An arginine, its charged tip standing beside a long strip of leucines and other nonpolar side chains, marked one end of the helical binding site on Abl-interactor 2a. The binder was a 66-residue miniprotein with three helices.

Target sequence: MAELQMLLEEEIPAGRRALLDSYHNLDRVAEYCENNYIQAADKQRALEETKAYTTQSLASVAYLINTLANNVLQMLDIQASQLRLECYFCKLA

Starting binder: DPFDDFFDALAIFADDDDFQKAADDLMKAMKKFMDDPPSPKNAKKLAKSAKKLVKAFDKKLDELLN

This is the structural model for those sequences.
């Protein structure tokens, strides 16, 4: 019960906020990479930075989605177990 | 590709057509970005595909919570 409350009230909302931040960061990185290439004296270095920053931003998104998905699976497992226990106790009555 | 395992793991969440399409589009955009020489154009396309996946995922999550 306390674990379910922490997931619903703290961990999942925090994960959603982090994921929304990563959504906006994808735009900032793409815009930065575009402008960096246009203005760069060393075009090859600018393209290497585009690959690095783009990969980093996607790895962050993948990590946040994976973390959030695991928290949701844990929430669903706890809810299913609670329902099974409630059904069992109703039958005993 | 390290992201292939990630998308495969999420397939069990997604009986939603919009999520599955967004995941497929992102996988294709990621492969193109990794296979081609780096370019800001391909990075922008990949970012757009990732944004669609994030939005589809959060929409499904909102349905589960509300």
């Amino acid at each position: 019960m306390a674990e379910l409350q922490m997931l619903l009230e703290e961990e999942i909302p925090a994960g959603r906020r982090a994921l929304l931040d990563s959504y906006h960061n994808l735009d900032r990185v793409a815009e930065y990479c575009e402008n960096n290439y246009i203005q760069a004296a060393d075009k090859q270095r600018a393209l290497e930075e585009t690959k690095a920053y783009t990969t980093q931003s996607l790895a962050s998104v993948a990590y946040l989605i994976n973390t959030l998905a695991n928290n949701v699976l844990q929430m669903l497992d706890i809810q299913a177990s609670q329902l099974r226990l409630e059904c069992y106790f109703c039958k005993l009555a | 590709d390290p992201f292939d395992d990630f998308f495969d793991a999420l397939a069990i969440f997604a009986d939603d057509d919009d999520f599955q399409k967004a995941a497929d589009d992102l996988m294709k955009a990621m492969k193109k970005f990794m296979d081609d020489p780096p370019s800001p154009k391909n990075a922008k396309k990949l970012a757009k595909s990732a944004k669609k996946l994030v939005k589809a995922f959060d929409k499904k999550l909102d349905e589960l919570l509300n």

All structures and changes in binding came from computer prediction, with nothing measured at the bench. The binder's third helix ran along the site from target Glu34, past Tyr23, to that arginine, Arg16, while its first two helices covered the stretch around target Lys51, Leu58 and Ile65. Each design was compared with the best so far, called the reference, which at first was the starting binder.

The first design carried P38W, and predicted affinity fell sharply. Binder Pro38, in the loop before the third helix, had rested on target Leu47 and Lys51. Tryptophan kept only Leu47, and the neighboring binder Pro37 took over Lys51, suggesting that the loop had shifted without its rigid proline.

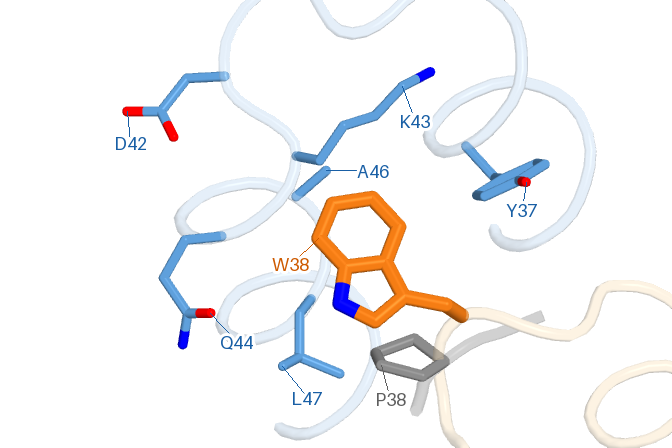
P38W near target Tyr37 and Leu47, with the old binder laid onto the new pose, the old side chain gray, the new one orange and target residues blue. Dashes in these pictures mark polar contacts in a single prediction; a bond that most other predictions lack is treated as absent in the text.

With F3Y, predicted binding was essentially unchanged. Phe3, in the binder's first helix, had covered target Leu58, Ala59 and Ala62, whereas the more polar tyrosine made no lasting contact. Binder Met34 gained a contact with target Lys51, but whether that compensated was unclear. The reference kept phenylalanine.

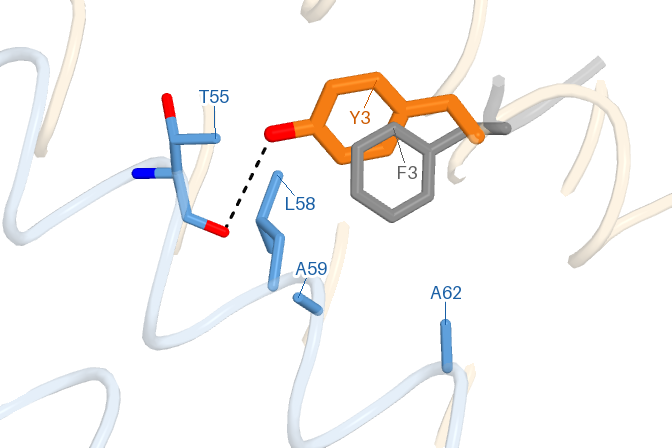
F3Y beside target Leu58, Ala59 and Ala62.

P38W/L64W was strongly disfavored by the calculation. Near the end of the binder's third helix, Trp64 reached target Leu76, where leucine had only grazed Val72. Trp38 lay against target Leu47 and Glu48 but again gave up Lys51. Since P38W alone had been costly, little could be concluded about Trp64.

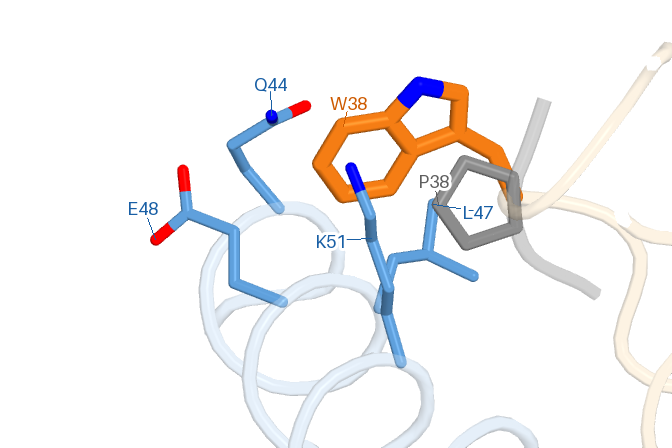
P38W with target Leu47, Glu48 and Lys51.

L61E made predicted binding much weaker. Leu61, in the binder's third helix, had nestled among target Arg16, Leu68 and Val72, and with glutamate the complex could not be modelled reliably. Although an acid might seem a natural partner for arginine, it probably paid heavily for sitting among nonpolar groups.

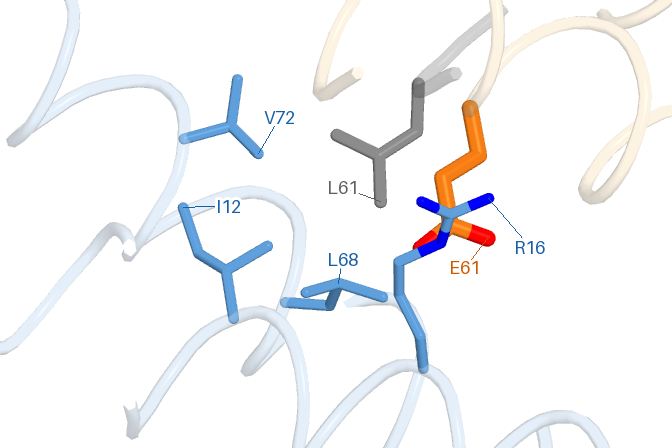
L61E laid onto the earlier design's pose, among target Arg16, Leu68 and Val72.

For K28D/P38K, predicted affinity dropped steeply. Binder position 28, in the second helix, stayed clear of the target with either side chain. Lys38 merely brushed target Leu47, and binder Pro37 again moved onto target Lys51. The loop mutation was the likelier cause, though the charge reversal at 28 could have contributed.

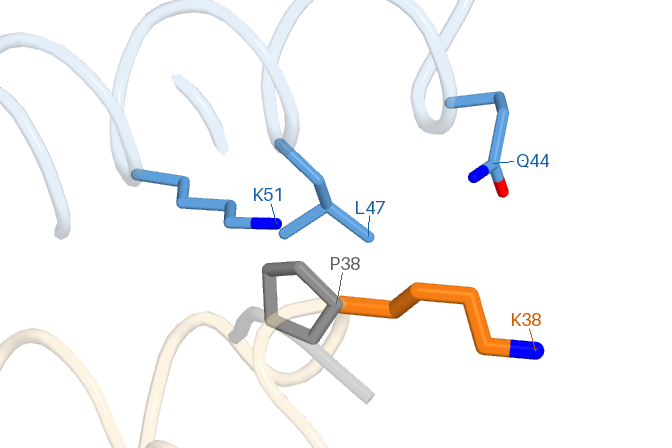
P38K near target Gln44, Leu47 and Lys51.

The calculation strongly disfavored L10R/V54R. In the binder's first helix, Leu10 had touched target Ile65, a contact that arginine lost. In the third, Val54 had sat against target Leu19 and Tyr23, while Arg54 lay on Leu20 and Tyr23. Both mutations put charge on a nonpolar surface, and either could have been responsible.

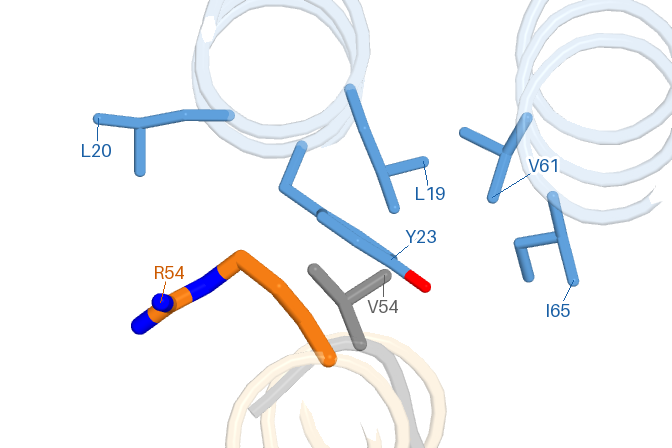
V54R with target Leu19, Leu20 and Tyr23.

Predicted binding was weaker with M30F/L46Y. These positions, in the binder's second and third helices, both contacted target Leu58 before and after. Tyr46 also packed against target Thr54 and hydrogen-bonded to the backbone of Thr54 and Leu58, but binder Ala43 lost its hold on Thr54. The added rings may have crowded this spot.

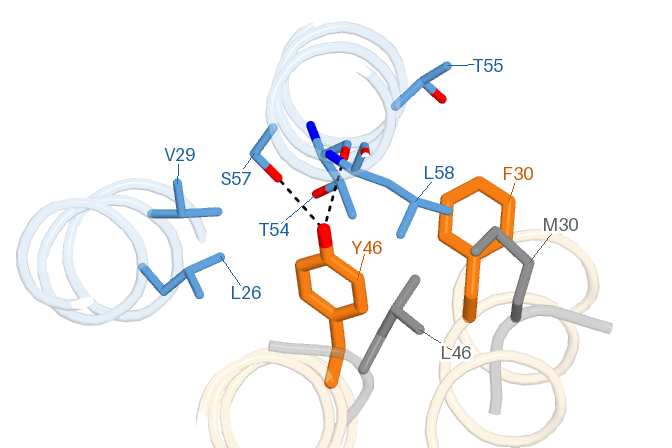
M30F and L46Y around target Thr54 and Leu58.

S39L/L61W brought a large fall in predicted affinity. Binder loop position 39 remained at the fringe of the interface. Trp61 kept target Arg16 and Val72 and reached Ile12, but lost Leu68. The indole perhaps fitted poorly where leucine had sat, although the two mutations were not separated.

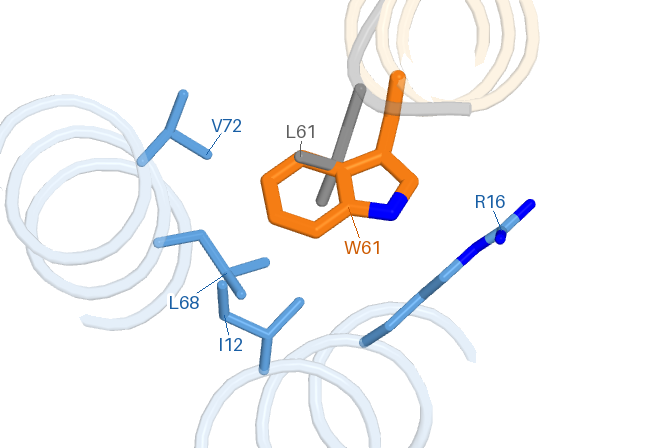
L61W among target Ile12, Arg16, Leu68 and Val72.

K51H/V54I, both in the binder's third helix, left predicted affinity about level. His51 gave up lysine's salt bridge to target Asp27 and hydrogen-bonded to the backbone of Tyr23. Ile54 retained valine's contacts with target Leu19 and Tyr23 and added Val61. A gain and a loss may have cancelled, and neither mutation was kept from this design.

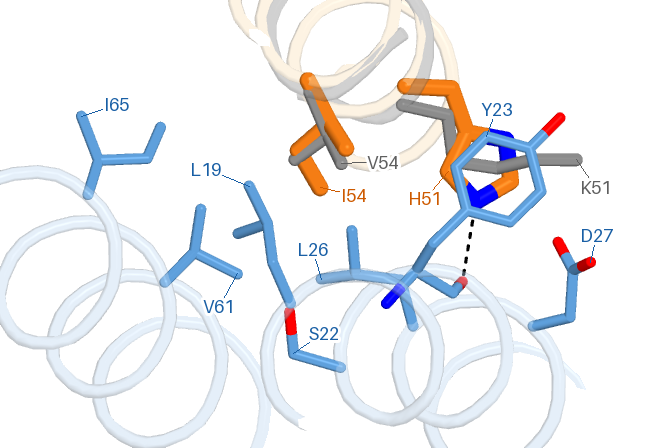
K51H and V54I near target Leu19, Tyr23, Asp27 and Val61.

With K44R/V54I, predicted affinity rose. Early in the binder's third helix, Lys44 had paired with target Glu34. Arginine, with its broad charged head, bridged both Glu34 and Asp27 and lay against Ala30. Ile54 again reached target Val61, this time with binder Lys51 still in place. Either mutation could have helped, and both entered the new reference.

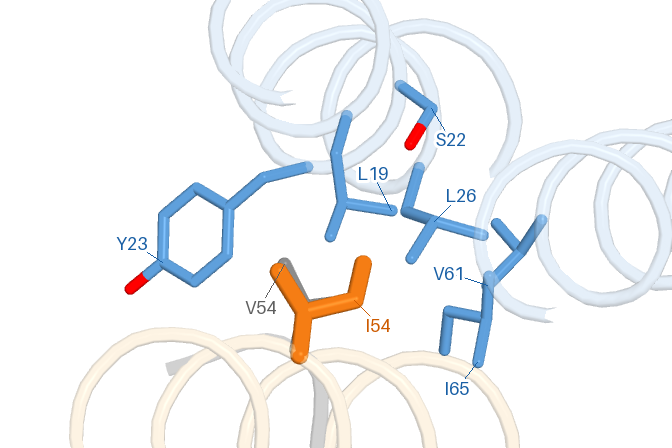
V54I beside target Leu19, Tyr23 and Val61.

L61F weakened predicted binding greatly. Like tryptophan before it, phenylalanine kept target Arg16 and Val72 but lost Leu68, and binder Leu53 also came away from target Ile65. This single mutation suggested that hydrophobicity was not enough at binder position 61, where leucine's branched shape seemed to matter.

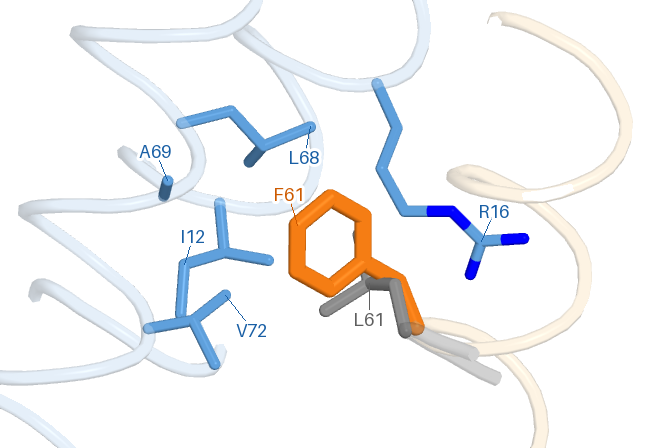
L61F with target Arg16, Leu68 and Val72.

M30H/A43L was heavily disfavored by the calculation. Binder His30 stayed on target Leu58 and added a hydrogen bond to Thr55. At the start of the binder's third helix, Ala43 had sat against target Thr54, whereas leucine lay on Ala30 and Cys33. Binder Pro38 lost target Lys51, hinting that the extra bulk had disturbed the adjacent loop.

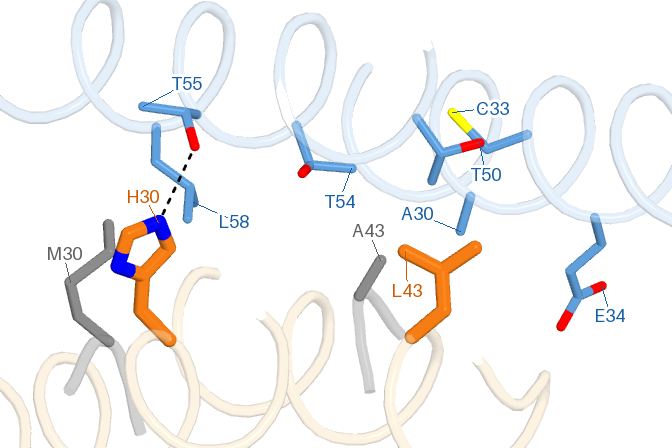
M30H and A43L near target Ala30, Cys33, Thr54, Thr55 and Leu58.

Predicted affinity fell a long way with A43L/F57Y. Binder Leu43 now touched target Thr50 and Thr54, yet Pro38 again lost target Lys51. Further along the third helix, Phe57 had contacted target Leu19, Ile65, Leu68 and Ala69. Tyrosine kept Ile65 and Leu68, lost Leu19 and hydrogen-bonded to the Ala69 backbone. The repeated loop change cast suspicion on Leu43 without proving it responsible.

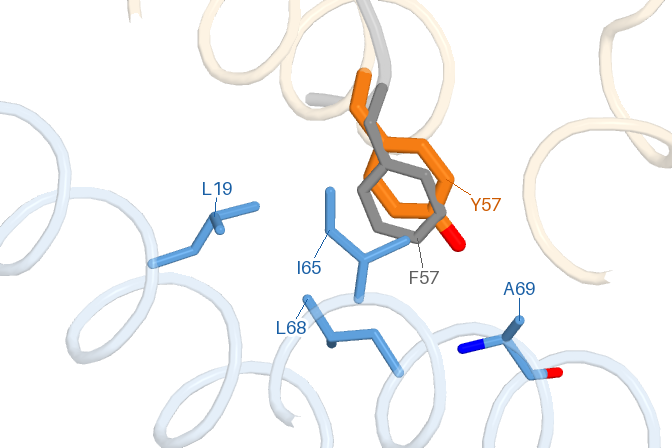
F57Y among target Leu19, Ile65, Leu68 and Ala69.

P40S/K55I gave far weaker predicted binding. Pro40, at the head of the binder's third helix, had touched target Cys33, Glu34 and Tyr37, of which serine kept only Cys33. Binder Ile55 lay on target Tyr23 as lysine had, but the salt bridge from binder Lys51 to target Asp27 disappeared. The cost could not be assigned to either mutation alone.

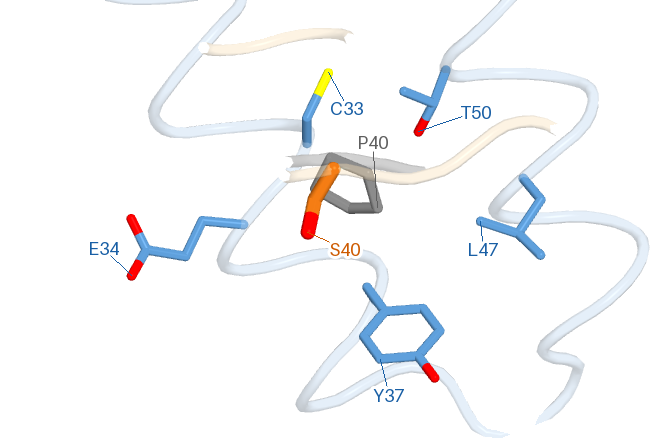
P40S near target Cys33, Glu34 and Tyr37.

With F33M/D58K, predicted affinity fell drastically, and no dependable arrangement of the complex emerged. Phe33, in the binder's second helix, had packed against target Lys51 and Thr54, and binder Asp58 had formed a salt bridge with target Arg16. Putting a positive charge opposite that arginine was a plausible cause, though losing the ring may also have mattered.

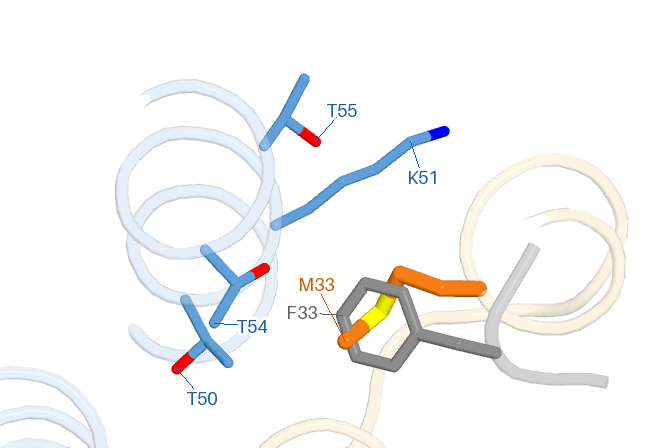
F33M beside target Lys51, Thr54 and Thr55.

The calculation disfavored F6I/P38G. Phe6, in the binder's first helix, had covered target Ala62 and Ile65, while isoleucine only skimmed Asn70. Binder Gly38 made little contact, leaving target Lys51 to Pro37 once more. Both mutations removed packing surface, and glycine probably loosened the loop as well.

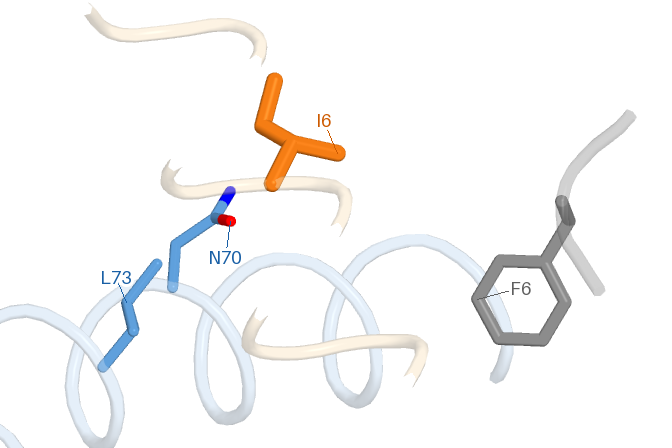
F6I near target Asn70 and Leu73, with the old binder laid onto the new pose.

Predicted binding was stronger with F33H/F57Y. Binder His33 stayed against target Lys51 and hydrogen-bonded to Thr54 and Thr55, whose hydroxyls suit a polar ring. The backbone of binder Met34 also gained a hydrogen bond to target Lys51. Tyr57 held target Ile65 and Leu68 but lost Leu19 and Ala69. The new polar contacts offered the readier explanation, though neither mutation was tested alone. Both were carried into the reference.

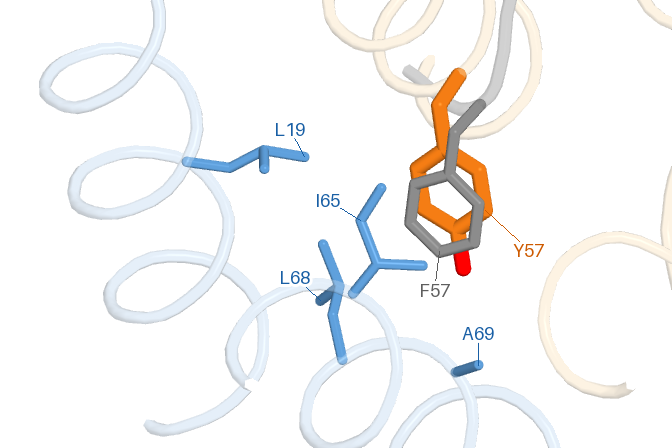
F57Y with target Leu19, Ile65, Leu68 and Ala69.

P40S on its own was favored by the calculation and was kept. In this reference, binder Pro40 had contacted target Glu34, Tyr37 and Leu47, whereas serine only grazed Leu47, so the contacts did not explain the gain. Its earlier poor showing may have reflected the accompanying K55I or the different background.

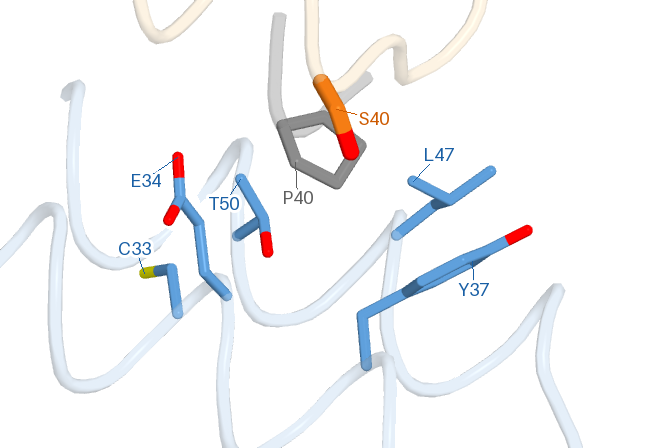
P40S near target Glu34, Tyr37 and Leu47.

The best design overall carried F33H/P40S/K44R/V54I/F57Y. Its interface was modelled with confidence, and its predicted binding was much stronger than that of the starting binder. Binder Arg44, however, no longer made steady contact with the target, which left the value of its earlier salt bridges uncertain.

Final binder: DPFDDFFDALAIFADDDDFQKAADDLMKAMKKHMDDPPSSKNARKLAKSAKKLIKAYDKKLDELLN

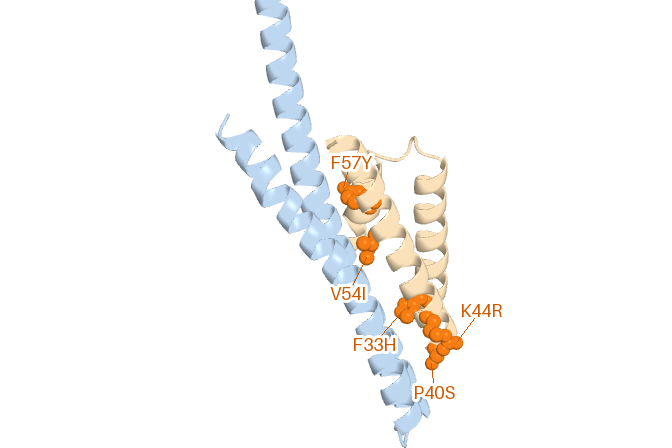
The final complex, with the target pale blue, the binder pale orange and the side chains that differ from the start shown as orange spheres.

Taken together, the predictions favored a close-fitting nonpolar center with matched polar groups around it. At the binder's positions 61 and 38 the evidence was firmest: leucine against target Arg16, Leu68 and Val72, and proline against target Leu47 and Lys51, outperformed every replacement tried. The center was also carried by binder Ile54 on target Leu19, Tyr23 and Val61, by Phe6, Leu10 and an aromatic residue at 57 around target Ile65, and by Met30 and Leu46 on target Leu58.

Around that center, the favored design placed acids at binder positions 58 and 62 opposite target Arg16, lysine at 51 opposite target Asp27, and histidine at 33 beside target Thr54 and Thr55. It kept a small residue at binder position 43 and, in the final background, preferred serine at 40. The calculation argued against an acid or an aromatic ring at binder position 61 and against replacing Pro38. Less certainly, because these mutations came in pairs, it also argued against positive charge at 10, 54 or 58 and added bulk at 30, 43 or 46.